The starting design is an 84-residue helical minibinder, modelled against a DUF2293 domain-containing protein from Hyphomicrobiales.

Target sequence: MTGGTKRQKEMRKALRALLPRVPMRDAEAILSVALAGHLRHLPPTIALWQATTSHIRHELTEYDALLEEGYDRDSARFFILEPMNETLREWGCNREVAETSDEFSS

Starting binder: MSEAEGRRVFEEAKRRGREEYREMSEEEREELARVSEENRDRFLELAIDYLRSLGLPPTRRDVTLLAMALMTIYVREKVRRARR

A model of the two together, with the target as the first chain:
């Protein structure tokens, strides 16, 4: 792709480094979120991490279903923490979702 | 048991879990987090078995919601018994 912006190219490179085995469909969804306007002021690696964890949490776990059922965010986050990290490991990510509450809010 | 009857039983279990959760203190929620960390897989297996006993497919969504309900009920009973 010859028409990508410098930020788009940096983000794709960072994504391949962070998530070497991510499926194509998930990679494209994560890139779209990471390049969103509200994340434009963040360094690419930070925006990418926020997009990755958000994508996994909302699309690949039952986090939203737990909130809809009436559980609070802390309880839902604790329940889906291991599934998130299992997905990250499957995708070849060497980073884990941290145990601090501030990391979950990002 | 019919699928509709099994579905009603499942929905009642989820409702009870939600009601017990709403009554949890901060201390009980901390205990729920500890139980989740140590026993999540056991409660997932219990939820799978329970759904199957109701004649329902153990979908990821239903297993997750039921496991959370079962853990919540368990913690509430555990804490109540410890205070007696």
């Amino acid at each position: 792709m010859t028409g990508g912006t410098k930020r788009q190219k940096e983000m794709r490179k960072a994504l391949r480094a962070l998530l070497p085995r991510v499926p194509m469909r998930d990679a494209e969804a994560i890139l779209s979120v990471a390049l969103a306007g509200h994340l434009r002021h963040l360094p690419p690696t930070i925006a990418l991490w926020q997009a990755t964890t958000s994508h996994i949490r909302h699309e690949l776990t039952e986090y939203d279903a737990l909130l809809e059922e009436g559980y609070d965010r802390d309880s839902a986050r604790f329940f889906i923490l291991e599934p998130m990290n299992e997905t990250l490991r499957e995708w070849g990510c060497n980073r884990e979702v941290a145990e601090t509450s501030d990391e979950f809010s990002s | 048991m019919s699928e509709a009857e099994g579905r009603r039983v499942f929905e009642e279990a989820k409702r009870r879990g939600r009601e017990e959760y709403r009554e949890m203190s901060e201390e009980e929620r901390e205990e729920l987090a500890r139980v989740s960390e140590e026993n999540r897989d056991r409660f997932l297996e219990l939820a799978i078995d329970y759904l199957r006993s109701l004649g329902l497919p153990p979908t990821r969504r239903d297993v997750t919601l039921l496991a959370m309900a079962l853990m919540t009920i368990y913690v509430r009973e555990k804490v109540r018994r410890a205070r007696r």

Binder helix 3 lays Thr64, Leu65 and Met68 across a patch formed by the target's Leu66, Tyr71 and Phe79. Helix 2 runs past target Phe78 and Phe79, while helix 1 faces the acidic Glu69 and Asp72. All structures here, and all verdicts on whether binding rises, falls or holds, are computed rather than measured. Each step mutates the binder and compares the result with the reference, the best design so far.

## Step 1: T64H and A69L

T64H with A69L underperforms the start in silico by a wide margin. Binder Thr64 sits among target Glu62, Leu66 and Phe79, while Ala69 only grazes target Tyr71. The variant cannot be placed reliably. Histidine may crowd the threonine's site, but either mutation could be responsible.

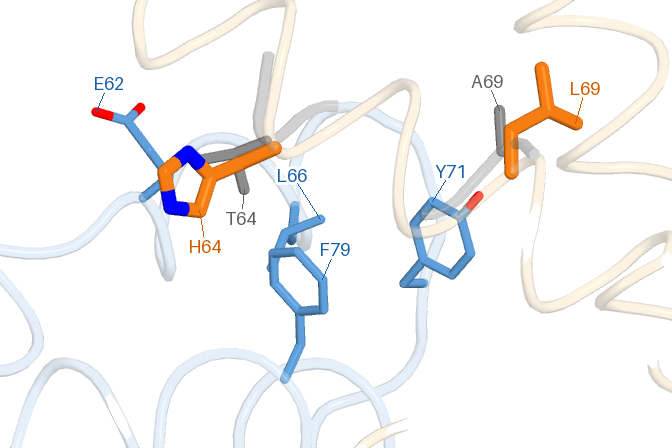
T64H and A69L beside target Glu62, Leu66, Tyr71 and Phe79, with old side chains gray, new ones orange and target residues blue. The close-ups each come from a single predicted structure, whose polar contacts are dashed; the description keeps to bonds found in a majority of the models.

## Step 2: G17F and L44K

Combining G17F and L44K gives a variant that underperforms in silico. The original residues lie at the fringe, brushing target Tyr71 and Phe79 respectively. No dependable complex emerges, so the contacts cannot say whether the added bulk or the added charge is at fault.

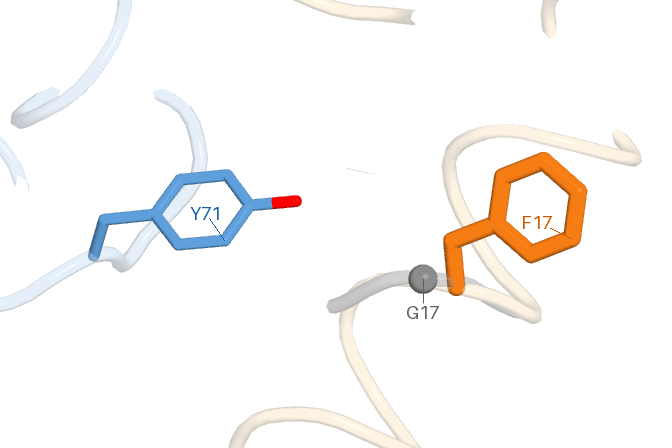
G17F next to target Tyr71.

## Step 3: K14E and R15V

With K14E and R15V, the binder heavily underperforms in silico. Its Lys14 rests against target Glu69, whereas Arg15 has no lasting partner. The variant's placement is uncertain, but repulsion between the new glutamate and Glu69 is a reasonable suspicion.

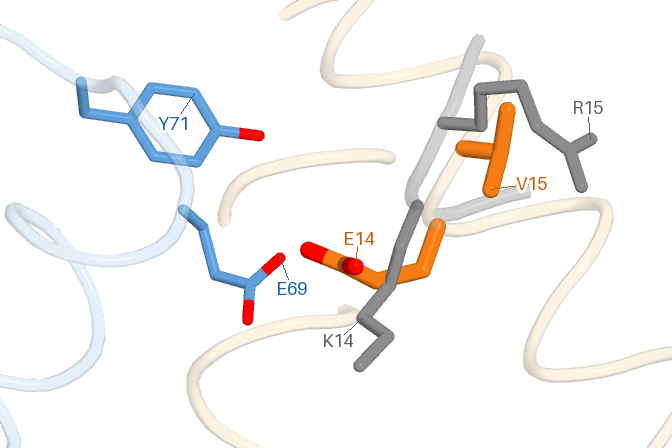
K14E and R15V with target Glu69 and Tyr71.

## Step 4: R61E and T64L

R61E plus T64L falls far short of the reference in silico. Binder Arg61 forms a salt bridge with target Glu68 and lies against Glu62, so reversing its charge probably creates repulsion. Leucine also enlarges the side chain facing target Leu66 and Phe79. The variant has no trustworthy pose, and the effects cannot be separated.

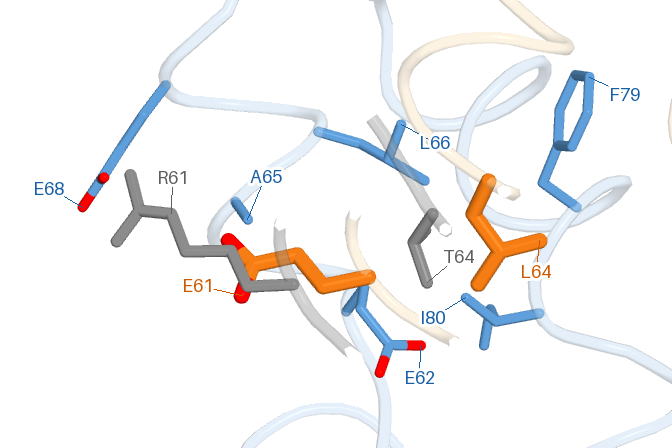
R61E and T64L among target Glu62, Ala65, Leu66, Glu68 and Phe79.

## Step 5: E37R and R60S

E37R with R60S outperforms the start in silico and becomes the reference. Binder Glu37 has no regular partner, but arginine there forms a salt bridge with target Glu99. Ser60 gives up the arginine's hydrogen bond to the backbone of target Leu60 and makes one to Glu62. Both new interactions suit an acidic surface, and either could explain the gain.

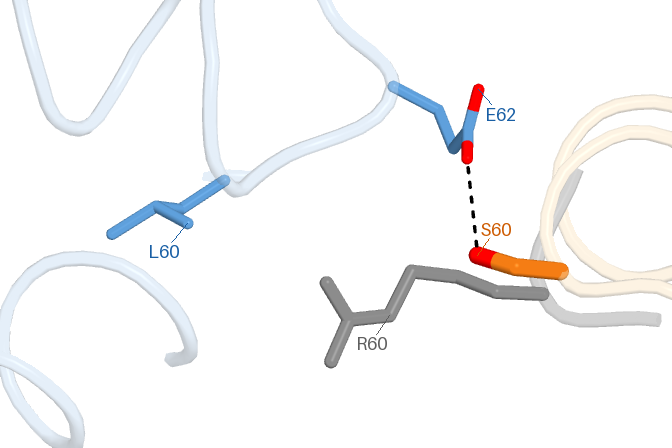
R60S beside target Leu60 and Glu62.

## Step 6: L65A

L65A alone underperforms sharply in silico. Binder Leu65 covers target Ala65, Leu66 and Glu69, and with alanine the binder finds no convincing position. A methyl group is probably too short to fill that space.

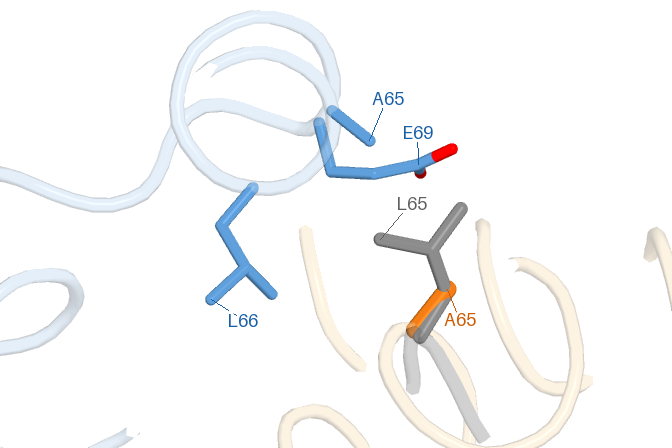
L65A facing target Ala65, Leu66 and Glu69.

## Step 7: A33I and L44M

Together, A33I and L44M outperform the reference in silico, and both carry forward. Binder Ile33 keeps alanine's contact with target Phe78 and extends to Asp74, while Met44 meets target Phe79 as leucine does. Binder Tyr21 loses its packing against target Ser75. Fuller coverage by helix 2 may be the benefit, though neither mutation is tested alone.

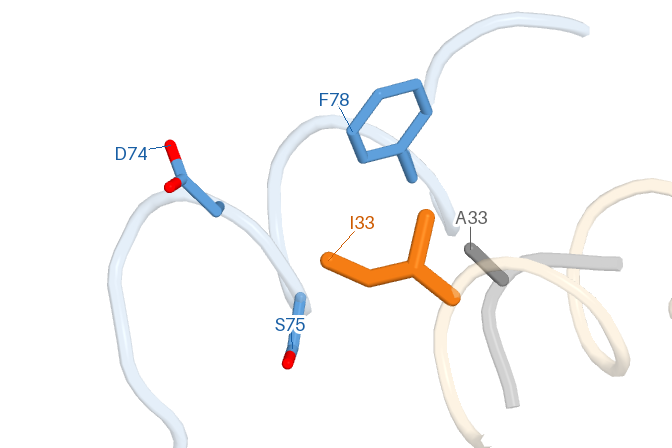
A33I near target Asp74, Ser75 and Phe78.

## Step 8: Y21H

Y21H outperforms in silico and joins the reference. Tyrosine spans the target loop from Gly70 to Asp72, hydrogen bonding to both the backbone and side chain of Asp72. Histidine stays against Tyr71 and Asp72 and keeps only the side-chain bond. The smaller ring may fit more comfortably, but the contacts do not explain the gain.

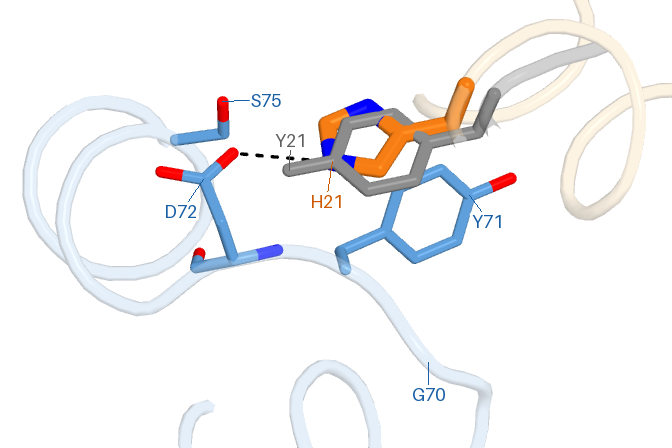
Y21H with target Gly70, Tyr71, Asp72 and Ser75.

## Step 9: S36T and M44W

S36T with M44W roughly ties in silico, so the reference stands. Binder Thr36 settles against target Phe78 and Phe79, which serine only skims. Trp44 retains methionine's contact with Phe79, and binder Ala67 also meets that ring. The extra contact brings no evident net benefit.

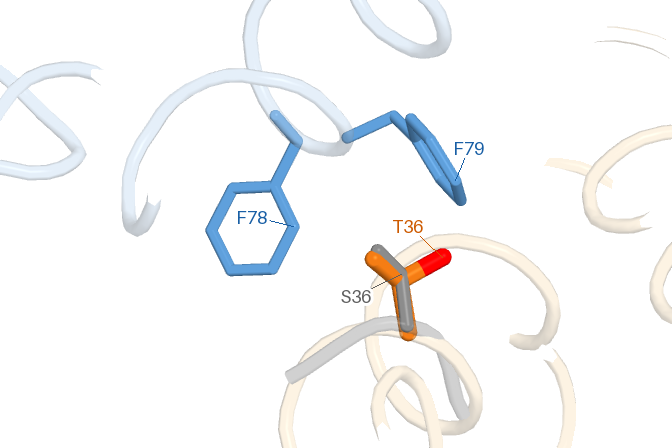
S36T beside target Phe78 and Phe79.

## Step 10: A67L and M68E

The A67L and M68E variant underperforms severely in silico. Binder Met68 reaches target Leu66, Tyr71, Ser75 and Phe79, but glutamate keeps only Phe79, and Leu67 finds no consistent partner. The binder shifts, gaining polar contacts with target Glu69 while losing the His21 bond to target Asp72 and the Arg37 bridge to target Glu99. The likely cause is the cost of putting a charge in a largely nonpolar pocket.

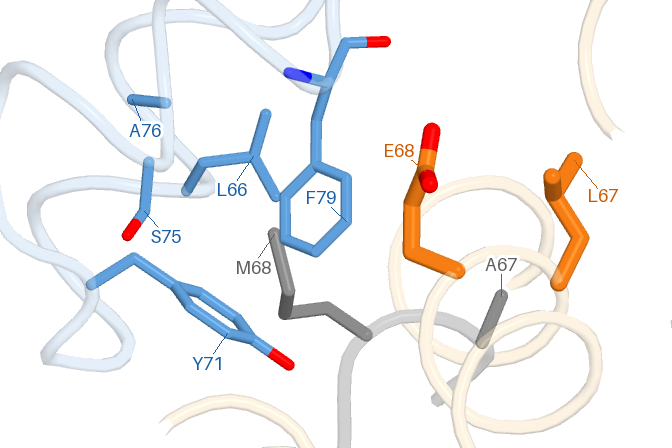
A67L and M68E with target Leu66, Tyr71, Ser75, Ala76 and Phe79.

## Step 11: E30R and S36I

E30R with S36I outperforms in silico and gives the new reference. Where serine hardly reaches the target, binder Ile36 lies against its Ser75, Phe78 and Phe79. Binder Ser60 and Ala67 also gain packing, on target Glu62 and Phe79 respectively. Isoleucine on aromatic rings is the natural explanation. Position 30 has no stable contact before or after, although its new positive charge could help at a distance.

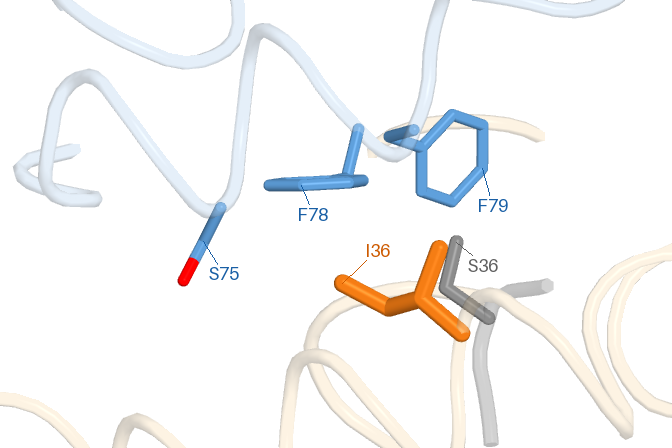
S36I against target Ser75, Phe78 and Phe79.

## Step 12: L65G

In silico, L65G underperforms the reference. Glycine gives up leucine's contacts with target Ala65, Leu66 and Glu69 and merely brushes Tyr71. A new salt bridge from binder Lys14 to target Glu69 apparently cannot make up for the missing side chain. The drop is milder than with alanine, but the references differ.

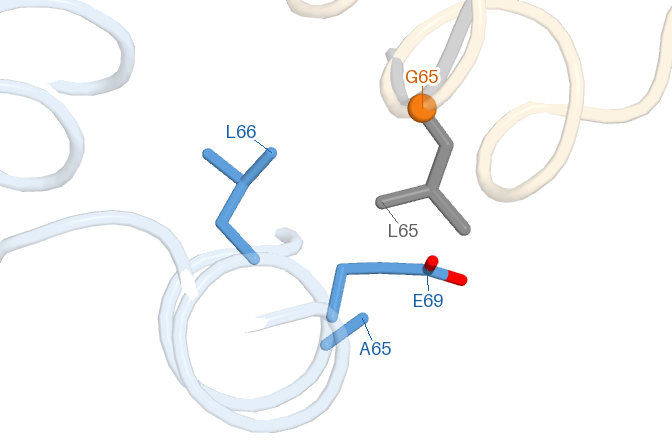
L65G opposite target Ala65, Leu66 and Glu69.

## Step 13: R61K

R61K comes out about level in silico and is not kept. Lysine preserves the contact with target Ala65 but loses the bridge to Glu68. That bridge therefore seems dispensable, at least while the position stays positive.

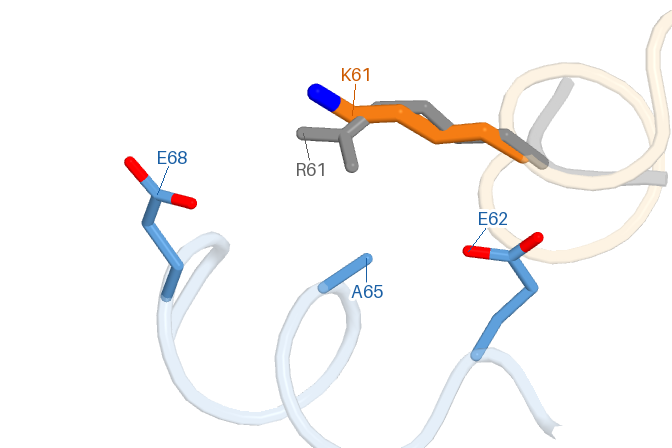
R61K near target Glu62, Ala65 and Glu68.

## Step 14: M44V and L65F

M44V plus L65F about matches the reference in silico, and neither is retained. Binder Val44 still reaches target Phe79, and Phe65 takes over leucine's contacts with target Ala65, Leu66 and Glu69. Both sites appear to accept other hydrophobic shapes.

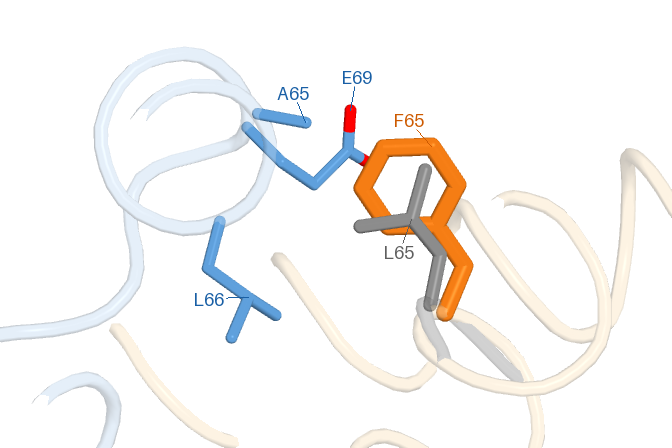
L65F alongside target Ala65, Leu66 and Glu69.

## Step 15: L65Q and M68H

Pairing L65Q with M68H makes the binder underperform greatly in silico. The original leucine and methionine both cover target Leu66, and the variant yields no reliable complex. More polar side chains probably suit this patch poorly, since burial strips their water without assuring new hydrogen bonds.

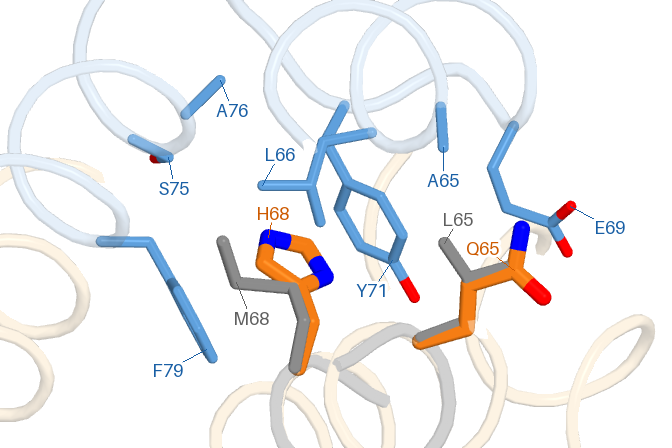
L65Q and M68H laid onto the earlier design's pose, near target Leu66, Glu69, Tyr71 and Phe79.

## Step 16: I33V

I33V performs on a par with the reference in silico, so isoleucine stays. Both side chains now touch just target Phe78, suggesting that isoleucine's extra carbon adds little here.

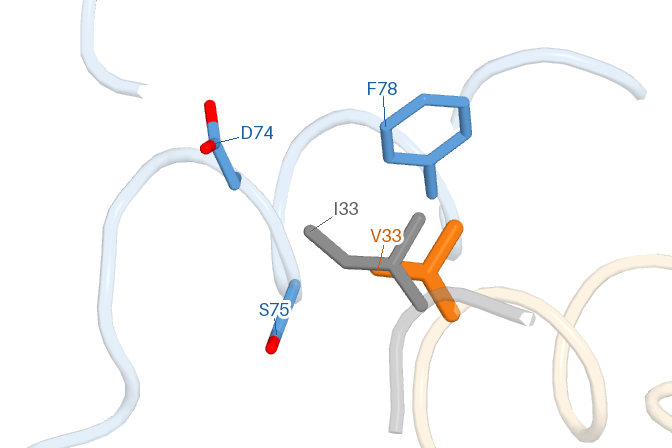
I33V with target Asp74, Ser75 and Phe78.

## Step 17: T64L and M68F

T64L with M68F underperforms by a large margin in silico. Both positions keep their target partners, and Phe68 adds target Ala76. However, binder Lys14, Ile36 and Met44 lose contact with target Glu69, Ser75 and Phe79 respectively. The bulkier pair may prop helices 1 and 2 away from the surface, though the blame cannot be divided.

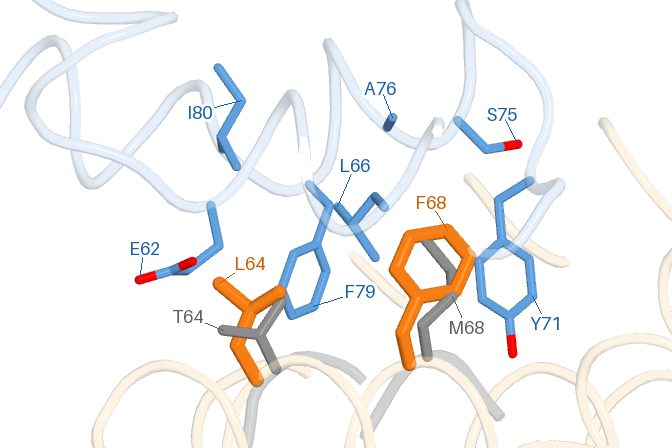
T64L and M68F among target Glu62, Leu66, Tyr71, Ser75, Ala76 and Phe79.

## The best design

The reference from step 11 ranks best and far outperforms the start in silico. It carries Y21H, E30R, A33I, S36I, E37R, L44M and R60S, and its interface is predicted with confidence.

Final binder: MSEAEGRRVFEEAKRRGREEHREMSEEERRELIRVIRENRDRFMELAIDYLRSLGLPPTSRDVTLLAMALMTIYVREKVRRARR

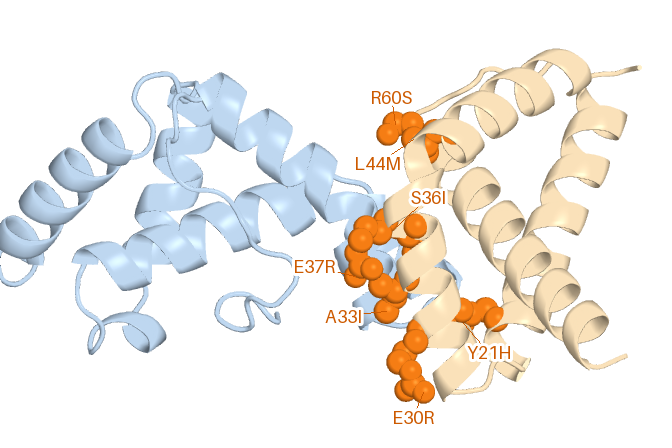
The whole final complex, with the target pale blue, the binder pale orange and side chains that differ from the start as orange spheres.

## What the predictions favor

The predictions favor a close-fitting, mostly nonpolar core over target Leu66, Tyr71 and Phe79. On the binder, that means compact Thr64, flexible Met68 and a sizeable hydrophobic residue at 65, either leucine or phenylalanine. Every variant that replaces Thr64 or Met68 fares much worse, though each carries a second mutation.

Along target Phe78 and Phe79, the favored binders have isoleucine or valine at 33 and isoleucine at 36, while 44 tolerates a range of hydrophobic sizes. The acidic rim is best met by positive charges and hydrogen-bond donors: binder Lys14 and Arg18 at target Glu69, His21 at Asp72, Arg37 at Glu99, Ser60 at Glu62, and arginine or lysine at 61 near Glu68.

For predicted binding, avoid acidic residues at binder positions 14 and 61, a tiny side chain at 65, polar or charged replacements at 65 and 68, and added bulk at 64 and 68 together.